Shaping a minibinder for a bacterial PAC domain-containing protein

The target is a bacterial PAC domain-containing protein, or possibly one domain of it: MKPILAPYVPIADLVAKTFGEDVEVVLHDLSDPQHSVVYVANNKVTGRQVGESFRHLITKAIHSPGESGDVNPNFYFRHEGRLIRSSSSIIRDENGHIAGAFCINVDTTRITRQIDMLAQMLPGIDKGVLPLLPDEENEDVCPVDTNRTVMEIMTDLVDNITGDIPSGSMTREKRIELIRFMDQRGVFLVKGAIDRVAEKLGISKVTVYSYLDEVRGKR

The site is a partly hydrophobic helix and its neighbouring loops. The starting binder has 64 residues in three helices: SREERREREEKLEKFLDAFEKAKTKEELMKAVEDYIESIKGTNSKQYIAALLILFNLLEWIDNQ

Computed backbone of the complex, before any changes:
């Protein structure tokens, strides 16, 4: 186990023991996404075992893309018919790079059963009076103001693709290669991507459009 | 909608199954490429987040 992750093992045990049999904690080493699980406290909630993949983390990340920061609480998914409430925090090394994740999974079966039982005691009640249940519409809500977060994701993607190569030392062939790579991966579907790529590559937006036409076979 | 959510979940589940079973760099690449193709053309922040994650996976795969 990596030294940066080891201090989280007793914390995982503490959380699982504090909250009982409905709570599982999973510790991930994200340097190996296929076998990221390195510790599990109380695996009866999801049956997660050491050596398993980052499956639930990636599911959460894709379904909740508008949240920024390392702490991602209260994502709901189904596991063998049970509704699981999953919360996670990214663990970063001293350089700020992602090293792992600390995940808390709660089996909500006992709680949701009690809510259902109480709701059945109120026959004929307007369900709008009972607003405590999860709203499926919230999973896809991406306010216009979160475009700033999308822009940050896109900027990071462009920076990772281009690396530290100074724009003035980049050949035309290299710029076209990078633009082809970005186009194949959908970078230019993001609003504002043209502007950021032009800035990063040290070329005009017109030149970016020209290169896009070239890699797409239009000219 | 619930049908769109179910379809997204099925595509992701298929990817995760292929990714977990992959034993070669080529199989890993295929799993990622097939998923990207299956979600291509969706216009959502989910698609962009998926691309960022998949790009990082592609970098990891290249180092295997």
């Amino acid at each position: 186990m990596k030294p940066i992750l080891a201090p989280y093992v007793p914390i995982a045990d503490l959380v699982a023991k504090t909250f009982g049999e409905d709570v599982e904690v999973v510790l991930h080493d994200l340097s190996d996404p296929q076998h990221s699980v390195v510790y599990v406290a109380n695996n009866k909630v999801t049956g997660r075992q050491v050596g398993e993949s980052f499956r639930h983390l990636i599911t959460k990340a894709i379904h909740s893309p508008g949240e920024s920061g390392d702490v991602n609480p209260n994502f709901y998914f189904r596991h063998e018919g049970r509704l699981i409430r999953s919360s996670s925090s990214i663990i970063r090394d001293e350089n700020g790079h992602i090293a792992g994740a600390f995940c808390i999974n709660v089996d909500t079966t006992r709680i949701t059963r009690q809510i259902d039982m109480l709701a059945q005691m109120l026959p004929g009640i307007d369900k709008g009076v009972l607003p405590l249940l999860p709203d499926e519409e919230n999973e896809d809500v991406c306010p216009v103001d979160t475009n700033r977060t999308v822009m940050e994701i896109m900027t990071d993607l462009v920076d990772n693709i281009t690396g530290d190569i100074p724009s003035g030392s980049m050949t035309r062939e290299k710029r076209i290669e990078l633009i082809r790579f970005m186009d194949q991966r959908g970078v230019f579907l993001v609003k504002g991507a043209i502007d950021r790529v032009a800035e990063k590559l040290g070329i005009s937006k017109v030149t970016v459009y020209s290169y896009l036409d070239e890699v797409r076979g239009k000219r | 909608s619930r049908e769109e959510r179910r379809e997204r979940e099925e595509k992701l589940e298929k990817f995760l199954d292929a990714f977990e079973k992959a034993k070669t760099k080529e199989e890993l690449m295929k799993a990622v490429e097939d998923y990207i193709e299956s979600i291509k053309g969706t216009n959502s922040k989910q698609y962009i987040a998926a691309l960022l994650i998949l790009f990082n996976l592609l970098e990891w795969i290249d180092n295997q």

At the outset, binder L12, L16 and I53 cover target I58 and I62, binder F19 and L57 rest on target P33 and F54, and binder E13, D17 and E20 pair with target R55.

All structures and outcomes here are inferred from computer predictions, not measured. Each variant is made from the incumbent, the best design so far, and its swaps carry forward only if it takes over.

Problem: What is the predicted binding outcome of F19->M, E20->H, L28->G and K45->F?

Solution: A large reduction, with no reliable pose. In the incumbent, binder F19 and L28 meet target Q34, binder E20 engages target S53 and R55, and binder K45 lies against target P65. Losing an aromatic ring and a salt bridge may matter, but no swap is tested alone.

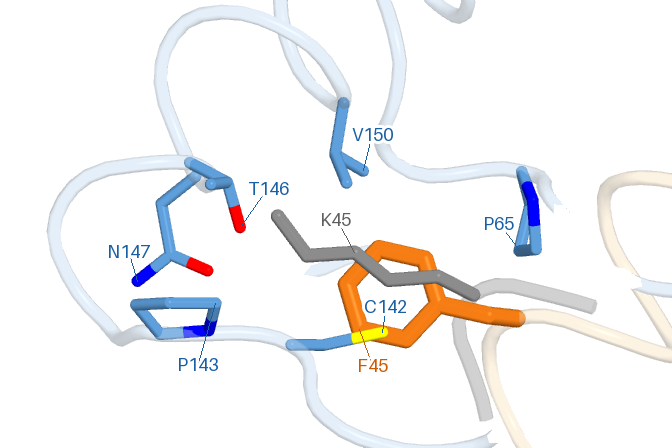
K45->F laid onto the earlier pose, with the old side chain gray, the new one orange, and target residues including P65 and C142 blue. Throughout, dashed lines are the polar contacts of just the one model drawn; the text follows the consensus of the predictions, so the two can differ.

Problem: Do A22->T, I48->V, A49->M and L51->W compromise predicted binding relative to the incumbent?

Solution: Yes, they do. Before the swaps, binder A22 hydrogen-bonds through its backbone to target Q34, binder I48 sits among target V150, I153 and V190, and binder A49 touches target P65. The variant's placement is uncertain, so contacts cannot identify the cause.

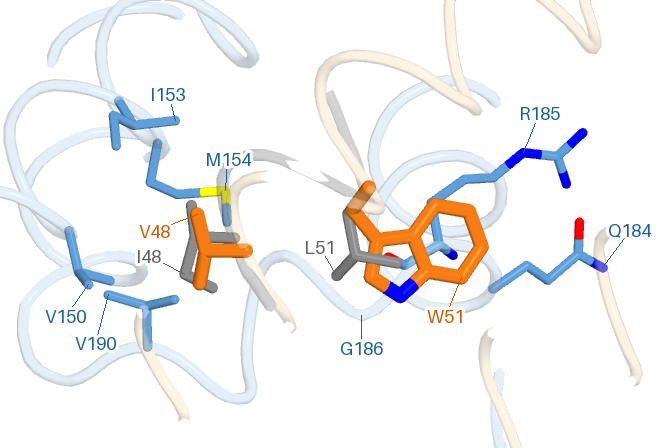
L51->W and I48->V near target V150, I153, R185 and V190.

Problem: What is the expected affinity change for R2->M, Y35->R, I48->F and L57->M?

Solution: A large decrease, with no dependable pose. Binder Y35 originally leans on target I62, and binder L57 on target P33 and F54. A charged arginine and a more flexible methionine may suit those nonpolar surfaces less well.

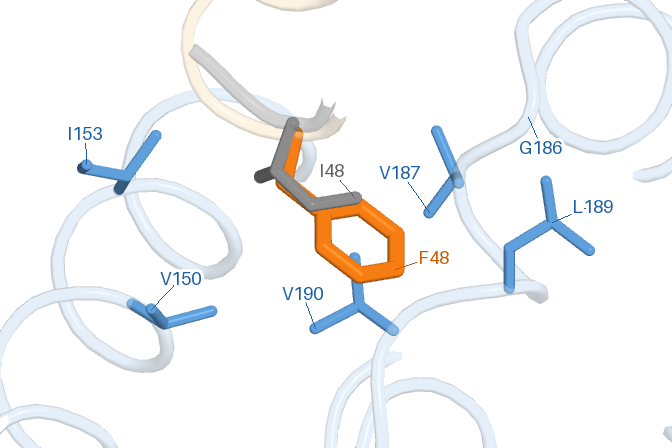
I48->F laid onto the earlier pose, near target V150, I153 and V190.

Problem: Do F19->E, A50->L and L52->I help or hurt modelled binding?

Solution: They hurt badly, and the pose is unresolved. Glutamate would put a charge where binder F19 covers target P33 and F54, while leucine may crowd the spot where the small binder A50 meets target I62.

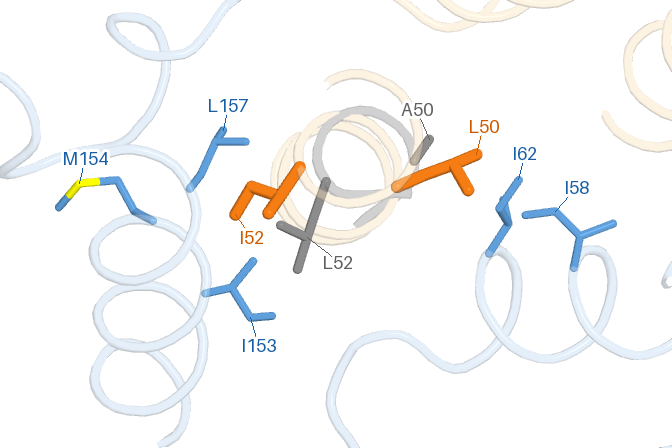
L52->I and A50->L laid onto the earlier pose, near target I62, I153 and L157.

Problem: How does the variant with R5->Y, A22->I, K45->M and L58->Y stack up against the incumbent on predicted binding?

Solution: Behind it. The incumbent has binder A22 against target Q34, binder K45 against target P65 and C142, and binder L58 against target R185. Without a trustworthy new pose, the loss remains unexplained.

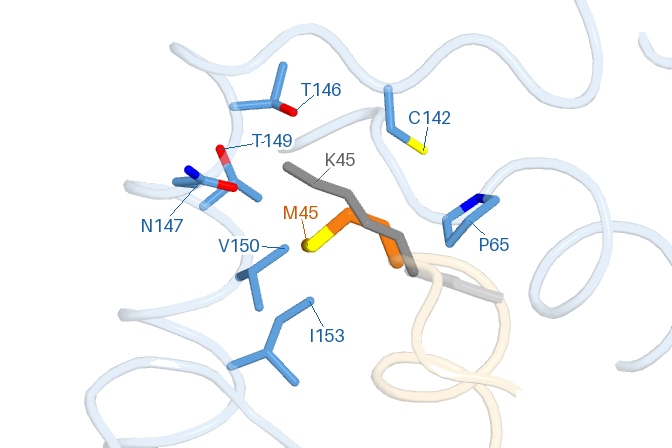
K45->M laid onto the earlier pose, near target P65 and C142.

Problem: What is the computed binding outcome of R8->H, L12->N, L16->N and Q46->I?

Solution: A reduction, with no clear placement. The binder's two leucines cover target I58, T59 and I62, a job that polar asparagines probably do poorly. The swaps also remove side chains that form a salt bridge with target E139 and a hydrogen bond to the backbone of target H63.

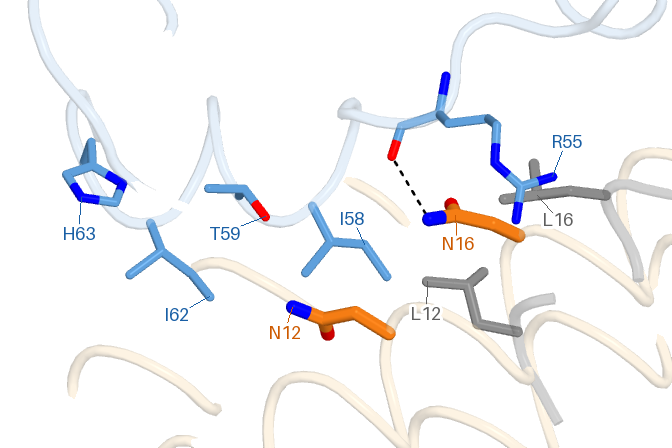
L16->N and L12->N near target R55, I58, T59 and I62.

Problem: Do L16->F, M29->R and A49->K compromise predicted binding?

Solution: No, the variant roughly matches the incumbent, which stays. Binder F16 touches target R55 and I58 as leucine does, and binder position 29 still makes no lasting contact. Binder K49 trades target P65 for I62, I153 and a hydrogen bond to the S64 backbone. Contacts lost at binder Y35, K45 and W60 may offset any gain.

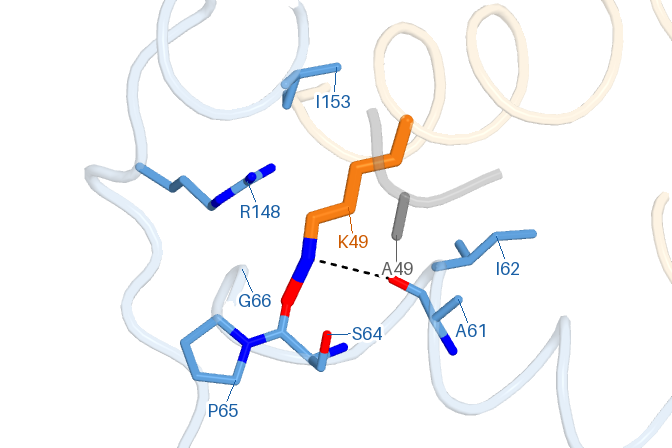
A49->K near target I62, S64, P65 and I153.

Problem: What is the expected affinity change for E9->M, L16->F, Q46->P and N56->W?

Solution: An increase, making this the incumbent. Binder N56 only grazes the target, whereas W56, in a shifted pose, lies against target L30, P33 and F54. Binder F16 adds target F54, and binder M9 moves from target H63 to T59. Burying more nonpolar surface plausibly outweighs the hydrogen bond lost with binder Q46, though the credit belongs to the group.

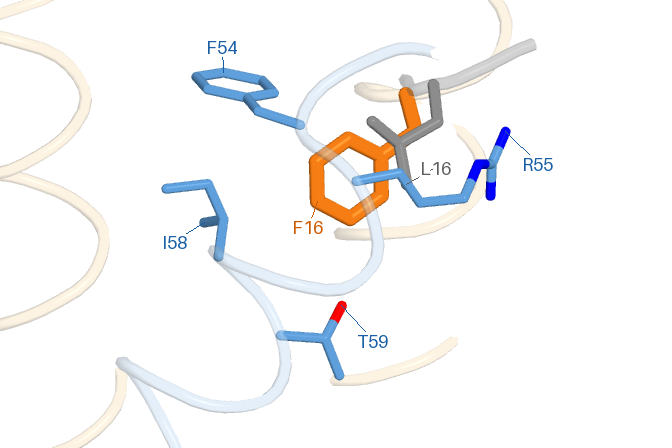
L16->F near target F54, R55 and I58.

Problem: Do E20->W, M29->Y, F55->W and W56->L help or hurt predicted binding?

Solution: They hurt greatly, leaving no credible pose. Tryptophan cannot reproduce the salt bridge from binder E20 to target R55, and leucine probably covers target L30, P33 and F54 less fully than binder W56.

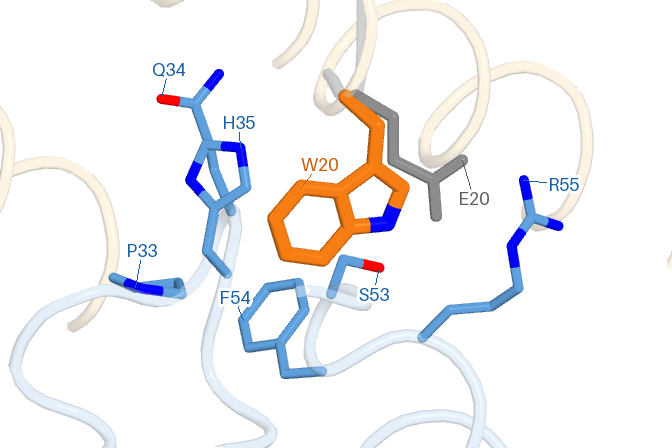
E20->W laid onto the earlier pose, near target S53 and R55.

Problem: How does the variant with K45->L, A49->K, L52->A and F55->E compare with the incumbent on modelled binding?

Solution: It comes out ahead and takes over. The pose shifts, and binder K49 lies along target I62 while hydrogen-bonding to the backbone of target S64 and G66. Lysine seems suited to this spot, offering a nonpolar stem and an amine for exposed carbonyls. Binder L45 meets target I153, and binder W56 gains target I98. Binder positions 52 and 55 let go of the target patch around V150, L157 and V190, suggesting that it is dispensable.

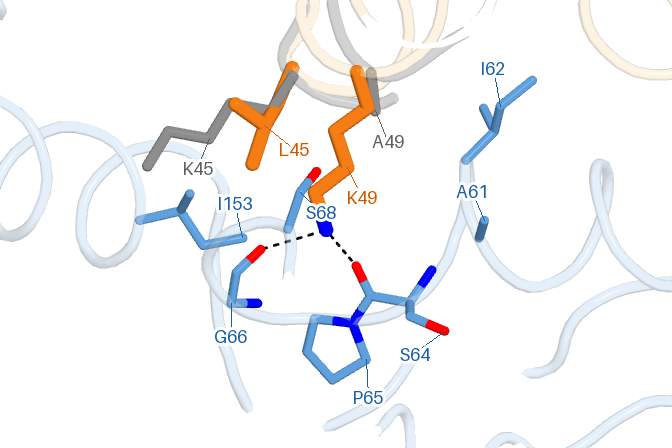
A49->K and K45->L near target I62, S64, G66 and I153, with the old binder laid onto the new pose.

Problem: What is the predicted binding outcome of R2->K, L45->K and K49->L?

Solution: A large reduction. Binder position 2 stays out of steady contact, while binder K45 and L49 merely brush the target. The pose moves, parting binder I53 from target I62 and binder W56 from target I98. Leucine's side chain cannot make lysine's hydrogen bonds, which likely contributes.

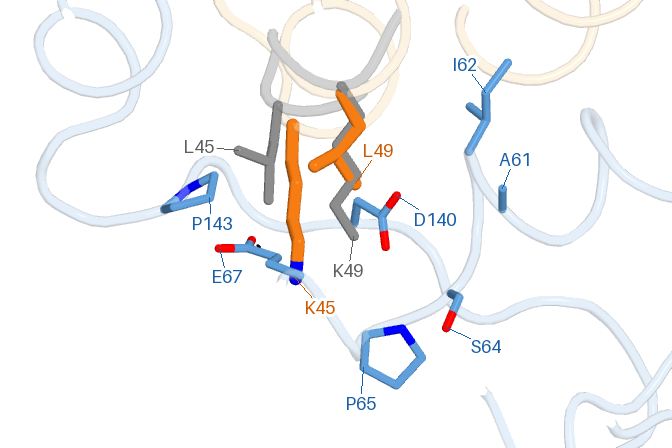
K49->L and L45->K near target I62, S64 and P65, with the old binder laid onto the new pose.

Problem: Do F16->E, D17->W and W60->S compromise computed binding?

Solution: Yes, severely, and no reliable pose emerges. In the incumbent, binder F16 covers target I58, binder D17 pairs with target R55, and binder W60 rests on target P33 while hydrogen-bonding to the target S31 backbone. Each swap discards the chemistry behind its contact, so any could contribute.

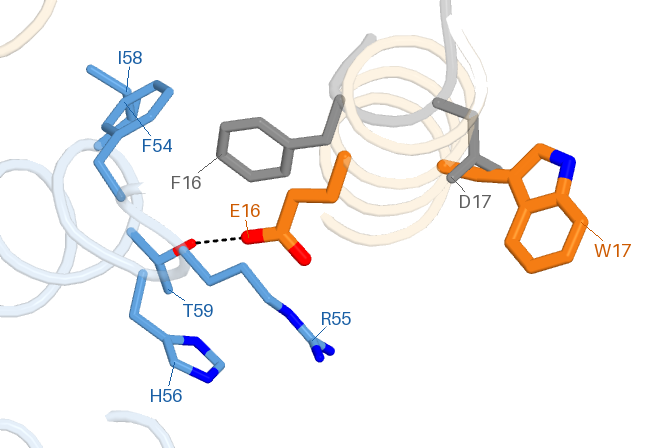
F16->E and D17->W near target F54, R55 and I58.

Problem: What is the expected affinity change for I36->M, I48->Q and L51->W?

Solution: An increase, and the swaps carry forward. None of the new side chains holds a steady target contact, so direct interactions do not explain it. The effect may come through a shift in pose, which brings binder R5 onto target P143 and binder L45 onto target G66.

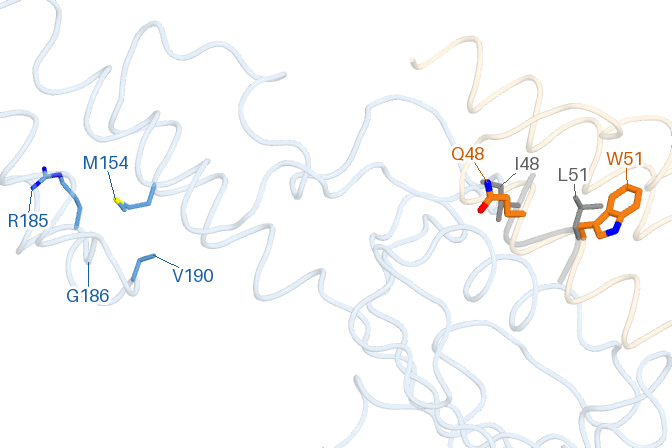
I48->Q and L51->W with target M154, R185 and V190.

Problem: Do R8->N, M9->T, F16->E and K49->W help or hurt modelled binding?

Solution: They hurt a great deal, despite new polar contacts from binder T9 to target D140 and binder E16 to target R55. In the altered pose, binder W49 rests on target P65 without lysine's hydrogen bonds. Binder N8, L12 and E13 lose target H63, I62 and R55, respectively. The new contacts apparently fail to repay those losses.

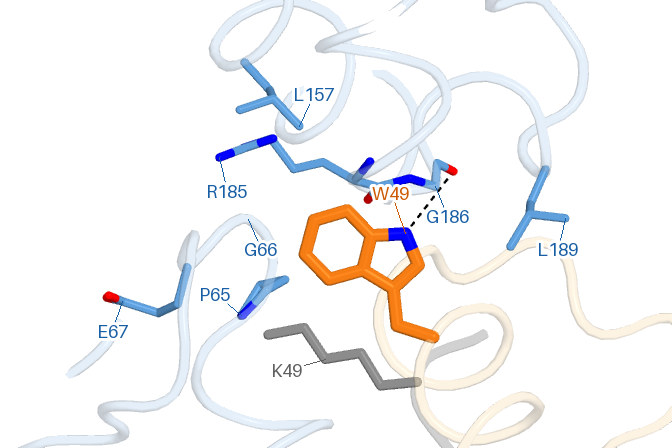
K49->W near target P65, G66 and E67, with the old binder laid onto the new pose.

Problem: How does the variant with M9->N, D17->Q, P46->W and K49->T stack up on predicted binding?

Solution: Behind the incumbent. Binder W46 gains contact with target I62 and H63, but binder N9 leaves target T59, and neutral binder Q17 loses the salt bridge to target R55. Binder T49 seems too short to reach the backbone of target S64 and G66.

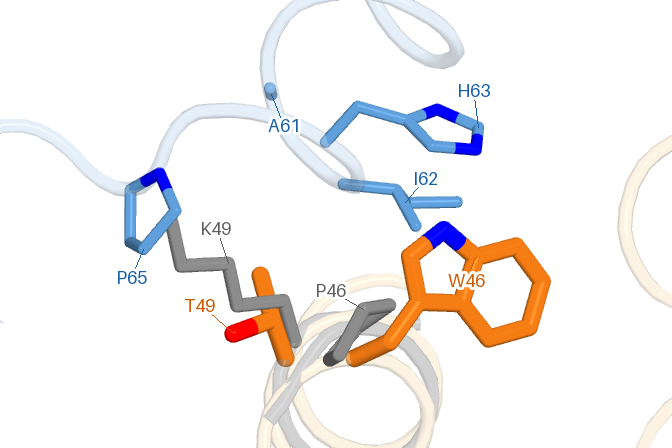
K49->T and P46->W near target I62, H63 and P65, with the old binder laid onto the new pose.

The best design overall carries E9->M, L16->F, I36->M, K45->L, Q46->P, I48->Q, A49->K, L51->W, L52->A, F55->E and N56->W, and is predicted to bind far better than the start, with a confidently modelled interface: SREERRERMEKLEKFFDAFEKAKTKEELMKAVEDYMESIKGTNSLPYQKAWAILEWLLEWIDNQ

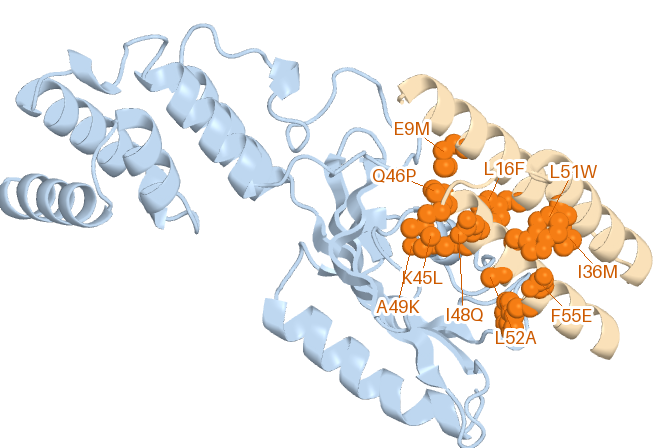
The final complex, with the target pale blue, the binder pale orange, and side chains that differ from the start as orange spheres.

The predictions favor nonpolar cover for two target patches. Binder M9, L12, F16, A50 and I53 cover target I58, T59 and I62, while the large binder residues F19, W56, L57 and W60 surround target P33 and its neighbours, including F54. They also favor acids at binder positions 13, 17 and 20 facing target R55, and lysine at binder position 49 reaching the backbone of target S64 and G66.

They disfavor polar side chains at binder positions 12 and 16, giving up the aromatics at 19, 56 and 60, removing the acids at 17 and 20, and replacing binder K49 with leucine, tryptophan or threonine. Because the swaps always come in groups, each preference remains an inference.